A phenylalanine in a loop of bacterial gluconokinase, the enzyme that phosphorylates gluconate, lends an aromatic ring to a site rich in methionines and charged side chains. A 69-residue minibinder is modelled against this site. All structures and binding effects described here are computed, and none is measured.

Target sequence: MSQQANHNVYVVMGVSGCGKSTIGKRLAQRLNLPFYDADDFHPQANRDKMAAGQPLNDHDRQPWLETLAHNIQSWASAPEGGAVLACSALKRAYRDTLRSTPAVRFVLLVGSFELILSRMQQRSDHFMPATLLQSQFDTLETPGPPHDANDPAYHVAIGENPNHTVDRIIQAIDNEPHHD

Starting binder: EELVELSEEDKEKMKRLGYILYDYTRETGSGNLKEAKEVLLENGFSESFIKKYKKRILQLIAFIYMFFN

Here is the predicted structure of the unmutated complex.
């Protein structure tokens, strides 16, 4: 199918601080698609835990992931369908759940621990524990390349301004072989 | 070094504080400590409460900021 991404749902993923929301919003503008943030879909119980400073476990995530998977199917099938979703999606099992339609495309934003930590510390006052970022990197189960049979993703390096990162995503999408 | 233990009365205040910081960080994307303190003061938390639980509040600010960024 040579049609531009009218029905694809692009999931911009990666560790905290990699720019998922910023890149996702700009990508959505460039593709003329709606933008959604996965963090807007948490049930109240998850919000309660996070407001209390408690990390979520996989049982907490499951109903949230199922809600996202349902919405992804709806966005892909709508008459003027498609979307960009920002979601960390760090584990393979999360991506498997979110892959509720063949129209899902993951975009992994790739940056080093040092680069991302330095960006986060510039955006906060003086207190940003490196251990919080390290846990994100420890959790990440890196997806395969775009044509991987089981867990495909576009891998896109961050490191310049957001517009250059979005250009790289568009280039990766446009270079997709005609046999997906 | 050790976190000050929350009294039973202060547990409910800390819970409300967490929701205020959660909403603020969600809306602004900011983890700025001075801004966070101003928001808490505007929402009725005293200087003495913030000072008493400073380490807990700093950890919570960092955790919530990390979650949204």
């Amino acid at each position: 199918m040579s049609q531009q991404a009218n029905h694809n749902v692009y999931v911009v993923m990666g560790v905290s601080g990699c720019g998922k929301s910023t890149i996702g919003k700009r990508l959505a503008q460039r593709l003329n698609l709606p933008f959604y943030d996965a963090d807007d879909f948490h049930p109240q119980a998850n919000r309660d835990k996070m407001a209390a400073g408690q990390p979520l476990n996989d049982h907490d995530r499951q109903p949230w992931l199922e809600t996202l998977a349902h919405n992804i199917q709806s966005w892909a099938s709508a008459p003027e369908g498609g979307a960009v979703l920002a979601c960390s999606a760090l584990k393979r099992a999360y991506r498997d759940t979110l892959r509720s339609t063949p129209a899902v495309r993951f975009v992994l934003l790739v940056g080093s621990f040092e680069l991302i930590l330095s960006r986060m510390q510039q955006r906060s006052d003086h207190f940003m524990p490196a251990t919080l970022l390290q846990s994100q990197f420890d959790t990440l189960e890196t997806p395969g390349p775009p044509h991987d049979a089981n867990d495909p993703a576009y891998h896109v390096a961050i490191g310049e301004n957001p517009n250059h990162t979005v250009d790289r995503i568009i280039q990766a999408i446009d270079n997709e072989p005609h046999h997906d | 070094e050790e976190l000050v233990e929350l009294s039973e009365e202060d547990k409910e205040k800390m819970k409300r504080l967490g929701y205020i910081l959660y909403d603020y960080t969600r809306e602004t994307g900011s983890g700025n400590l001075k801004e966070a303190k101003e928001v808490l003061l505007e929402n009725g938390f005293s200087e003495s409460f913030i000072k008493k639980y400073k380490k807990r509040i700093l950890q919570l600010i960092a955790f919530i900021y990390m979650f949204f960024n």

The binder's first helix lays Tyr19 and Tyr22 against the target helix bearing Asp48 and Met50, while its Arg26 pairs with target Asp40. Its third helix sets Ala62 on that loop phenylalanine, Phe127, and presents several large hydrophobic side chains.

Round 1 introduces N32S+L58R, which outperforms the starting design in silico. In a binder loop, Asn32 only grazes target Asp125, whereas Ser32 hydrogen-bonds to it, and the backbones of binder Gly31 and Ser32 now bond to that of target Arg123. On the third helix, Arg58 lies against target Phe127, which the shorter leucine scarcely reached. Either mutation may be responsible, and both are carried forward.

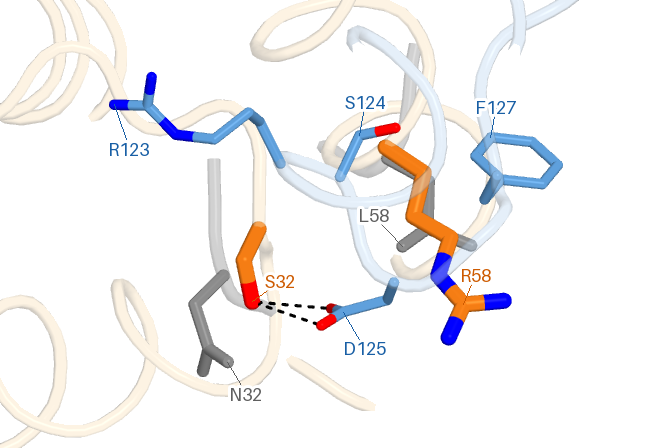
N32S+L58R beside target Arg123, Asp125 and Phe127, with old side chains gray, new ones orange and target residues blue. Each close-up shows one of several predicted models, with close polar atoms joined by dashes; a bond that most other predictions lack is treated as absent in the text.

In round 2, G31H+F68L scores below the best design so far. Binder His31 reaches target Met120, Phe127 and Met128, but positions 31 and 32 lose their backbone bonds to target Arg123. Leu68 keeps the binder's contact with target Asp39, so the likelier cause is the loop, which may need glycine's flexibility.

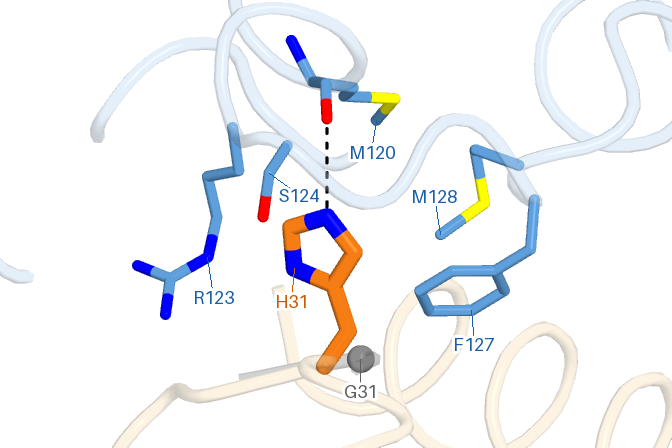
G31H among target Met120, Arg123, Phe127 and Met128.

Round 3, Y22W+F67M, is expected to reduce affinity. The bulkier Trp22 keeps the binder against target Arg47 and Met50 but leaves Ala51. Binder Phe67 touches target Asp39, His42, Met50 and Leu56, of which methionine retains only Met50. Thinner packing at either position could account for the decline.

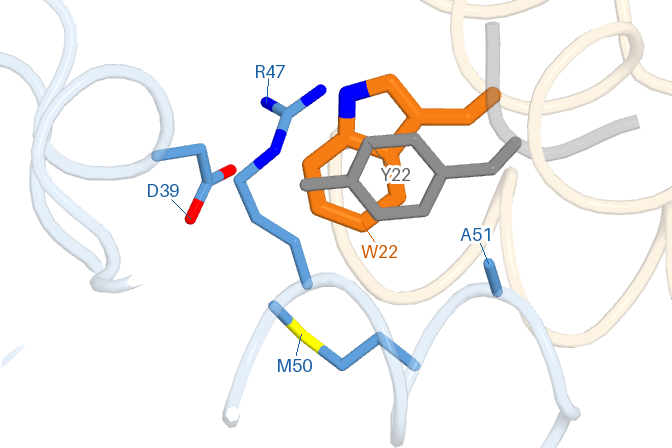
Y22W near target Arg47, Met50 and Ala51.

Round 4 combines R26K+I64L+M66I+F67M and is predicted to be advantageous. In the round 1 design, binder Arg26 sits near the like charge of target Arg47; Lys26 instead forms a salt bridge with target Asp40, plausibly trading repulsion for attraction. Binder Ile66 preserves the backbone bond to target Ser16 and the hydrophobic contacts with Met120, Met128 and Leu132, while binder Tyr65 gains a bond to the Met120 backbone. The binder's Leu64 and Met67 hardly meet the target, so a ring at 67 appears dispensable. No single mutation can be credited, and all four join the best design so far.

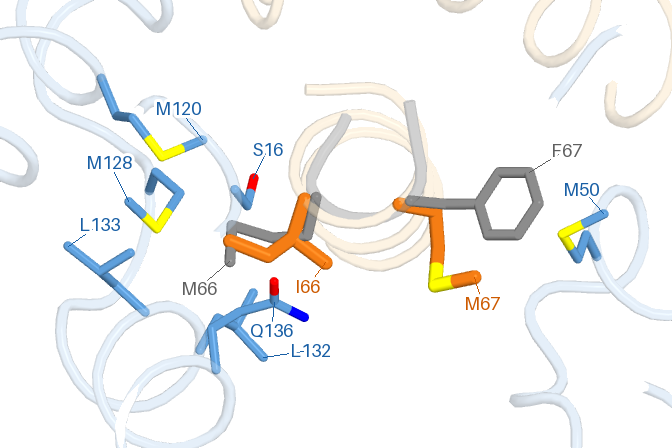
M66I+F67M with target Ser16, Met50, Met120, Met128 and Leu132.

Y22F+A62P+F63R+F68H, in round 5, underperforms in silico. Binder Phe63 spreads across target Met50, Gly53, Gln54 and Pro55, an uncharged surface suited to a flat ring, but arginine meets only Gly53. Binder Phe22 leaves target Arg47 and Ala51, Pro62 slips off target Phe127, and His68 barely reaches target Asp39. The whole binder shifts and its Lys26 loses the salt bridge, which obscures individual effects.

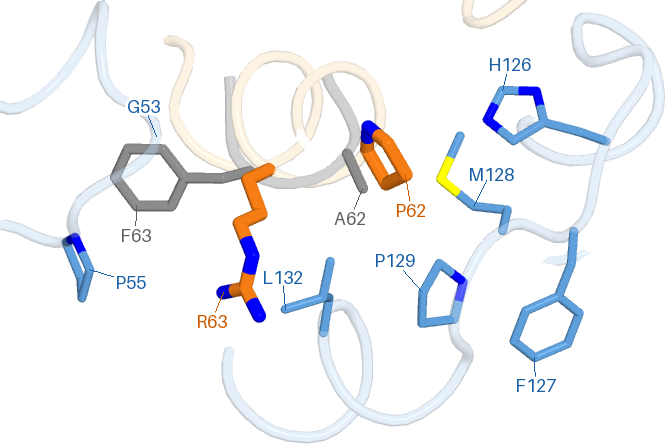
A62P+F63R near target Gly53, Pro55, Phe127 and Pro129.

Round 6 tests Y19D+Y22T+G31P+L33I, which scores far below the best design so far. The binder cannot be placed reliably, so only the old contacts offer clues. Its Tyr19 hydrogen-bonds to target Asp48, which an aspartate would probably repel. Threonine at 22 offers less packing surface, and proline at 31 removes a backbone hydrogen-bond donor and stiffens the loop.

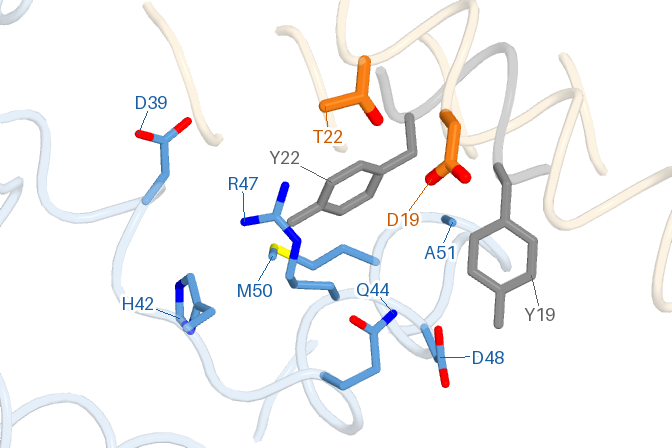
Y19D+Y22T with target Arg47, Asp48, Met50 and Ala51.

In round 7, G18K+Y65L is predicted to be severely damaging. Binder position 18 stays at the fringe of the interface. Leucine at 65 still touches target Met120, Arg123 and Met128, but loses tyrosine's contact with Ser124 and its bond to the Met120 backbone. Hydrophobicity alone may be insufficient here, although a cost from the lysine cannot be excluded.

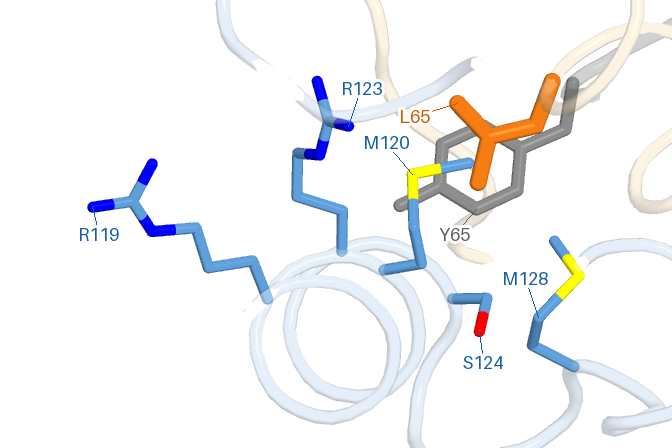
Y65L beside target Met120, Arg123, Ser124 and Met128.

Round 8 brings Y19F+G31R+R58A+F63E and is expected to reduce affinity sharply. Without a hydroxyl, binder Phe19 cannot hydrogen-bond to target Asp48. Arg31 bonds to target Met120 and His126, but the binder loop loses its backbone pairing with target Arg123. Binder Ala58 still touches target Phe127, whereas charged Glu63 abandons the surface that phenylalanine covered. Several losses probably add up.

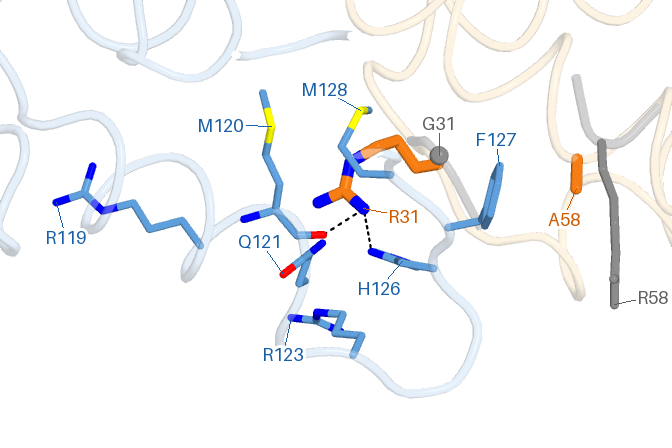
G31R+R58A near target Met120, Arg123, His126 and Phe127.

The round 9 variant, Y19E+K34I+A62S+L64K, underperforms by a wide margin in silico. No dependable model of the complex emerges. As in round 6, an acid replaces the binder tyrosine facing target Asp48, which suggests repulsion, but the accompanying mutations leave that unproven.

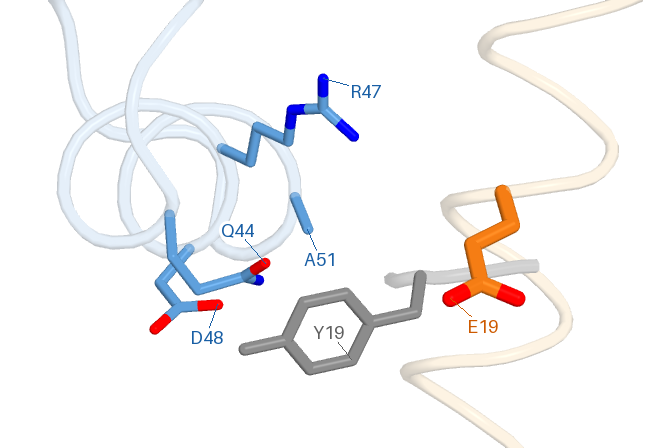
Y19E with target Gln44, Arg47, Asp48 and Ala51.

With L33F+F63I+L64D+M67Q, round 10 scores far below the best design so far. Binder Leu33 rests on target Phe127 and bonds through its backbone to Asp125; phenylalanine does neither. Binder Ile63, though hydrophobic, loses nearly all of the ring's packing, so shape seems to matter. Asp64 remains peripheral, and a new bond from binder Gln67 to target Asp39 evidently does not compensate.

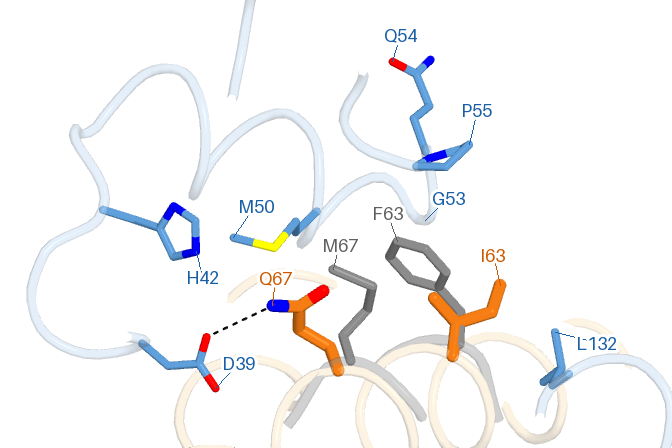
F63I+M67Q among target Asp39, Met50, Gly53 and Pro55.

Round 11, K26R+S32Q+I66Y+F68L, is predicted to be damaging. Locally, much is gained: binder Arg26 pairs with target Asp37 and Asp40, Tyr66 hydrogen-bonds to target Leu132 and Gln136, and Leu68 reaches target Met50. However, Gln32 exchanges serine's bonds for one to target Gln122, and binder Leu33 and Tyr65 lose their Phe127 contact and Met120 bond, respectively. The displaced interactions may be worth more than the added ones.

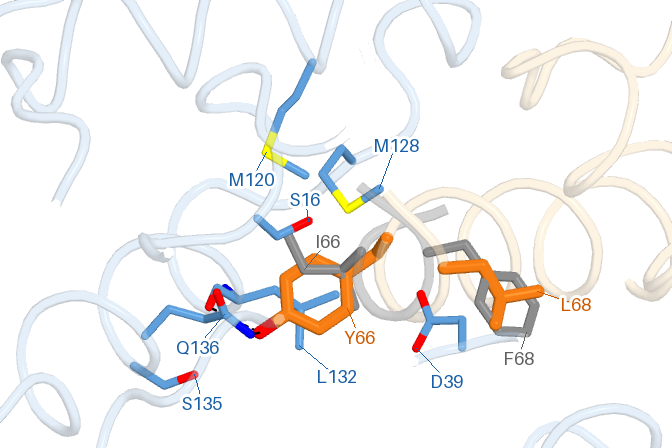
I66Y+F68L beside target Ser16, Asp39, Leu132 and Gln136.

In round 12, Y19L+G31H is expected to reduce affinity. Binder Leu19 keeps target Ala51 but gives up Asp48. Histidine at 31 again bonds to target Met120 while the loop's backbone pairing with target Arg123 disappears. This echoes round 2 and supports a preference for glycine, though neither round isolates it.

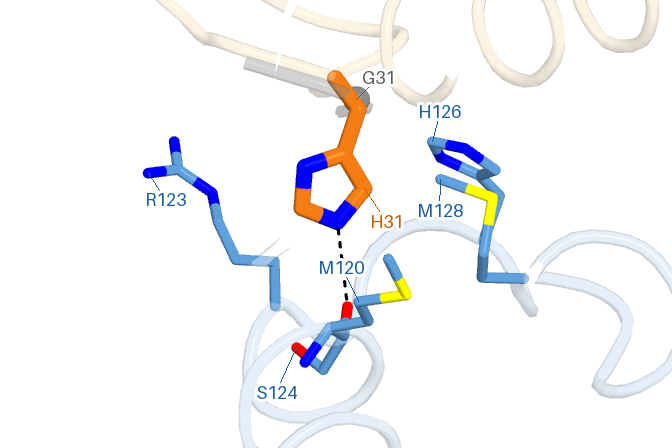
G31H near target Met120, Arg123, His126 and Met128.

Round 13 applies S32N+F63Q+I66K+N69H, which greatly underperforms in silico. Binder Lys66 brings a charge to a largely hydrophobic patch and retains only target Leu132, while Asn32 and Gln63 shed most of their predecessors' contacts. At the binder's terminus, His69 lacks asparagine's bonds to target Gly17, Lys20 and Arg123. The binder also moves, so some losses may be indirect.

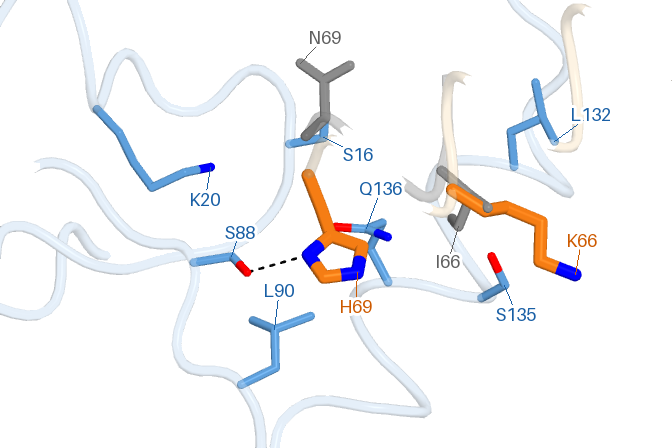
I66K+N69H near target Ser16, Lys20, Leu132 and Gln136, with the old binder laid onto the new pose.

Y19R+Y22L+F68L+N69D, in round 14, scores below the best design so far. Both leucines preserve the earlier packing partners, and binder Asp69 still bonds to target Gly17 and Lys20, though not Arg123. Binder Arg19 makes no salt bridge with target Asp48 and only brushes Ala51. An opposite charge apparently does not guarantee tyrosine's fit.

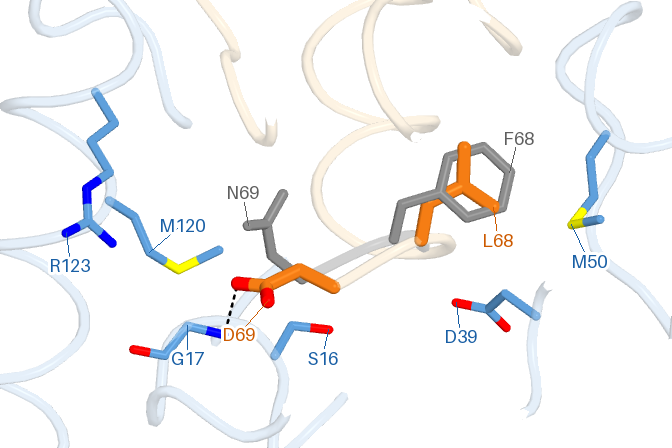
F68L+N69D with target Gly17, Asp39, Met50 and Arg123.

Round 15 pairs Y19N+L60E and is predicted to be damaging. Binder Glu60 adds a bond to the backbone of target Gly53, which leucine only skirted. Binder Asn19, polar but short, loses target Asp48 and most of its contact with Ala51, the more probable cause of the decline.

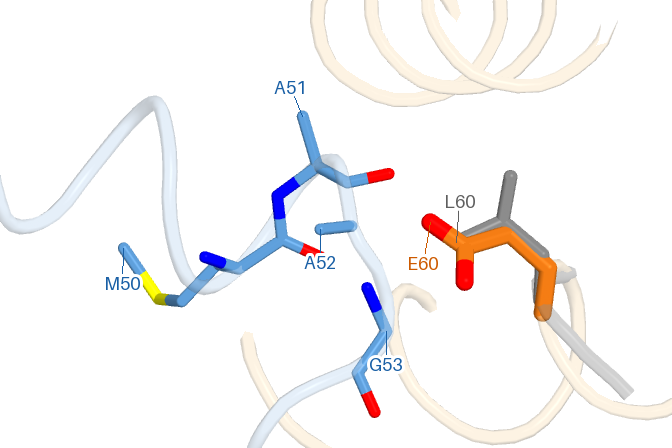
L60E beside target Met50, Ala51, Ala52 and Gly53.

The overall best is the round 4 design, carrying R26K+N32S+L58R+I64L+M66I+F67M, which far outperforms the start in silico and has a confidently predicted interface.

Final binder: EELVELSEEDKEKMKRLGYILYDYTKETGSGSLKEAKEVLLENGFSESFIKKYKKRIRQLIAFLYIMFN

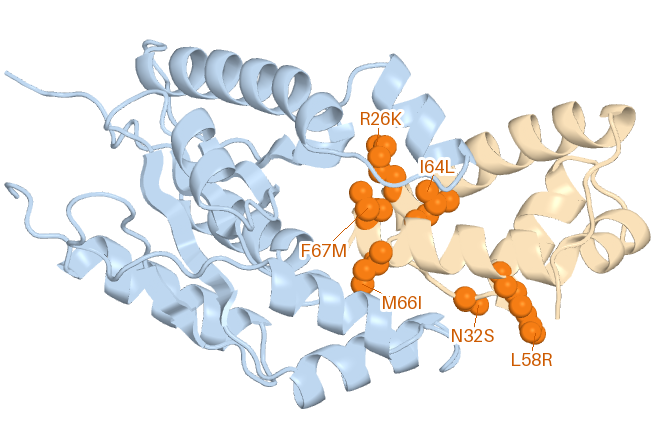
The final complex, with the target pale blue, the binder pale orange and side chains that differ from the start as orange spheres.

On the binder's first helix, the predictions favor tyrosine at 19 to pack against and hydrogen-bond to target Asp48, tyrosine at 22 to cover target Met50 and its neighbors, and lysine at 26 opposite target Asp40. They favor small residues in the following loop, Gly31 and Ser32, whose backbones pair with target Arg123. Binder Leu33, Arg58 and Ala62 then gather around target Phe127.

Toward the binder's end, the preferred pattern is an aromatic ring at 63, tyrosine at 65 to bond to the target's Met120 backbone, an aliphatic side chain at 66, and a hydrogen-bonding asparagine at 69. Because every round changes several residues, these preferences remain inferences. The predictions disfavor designs with acids at 19, replacements for Gly31, charges at 63 or 66, or extra contacts gained at the expense of the loop's backbone hydrogen bonds.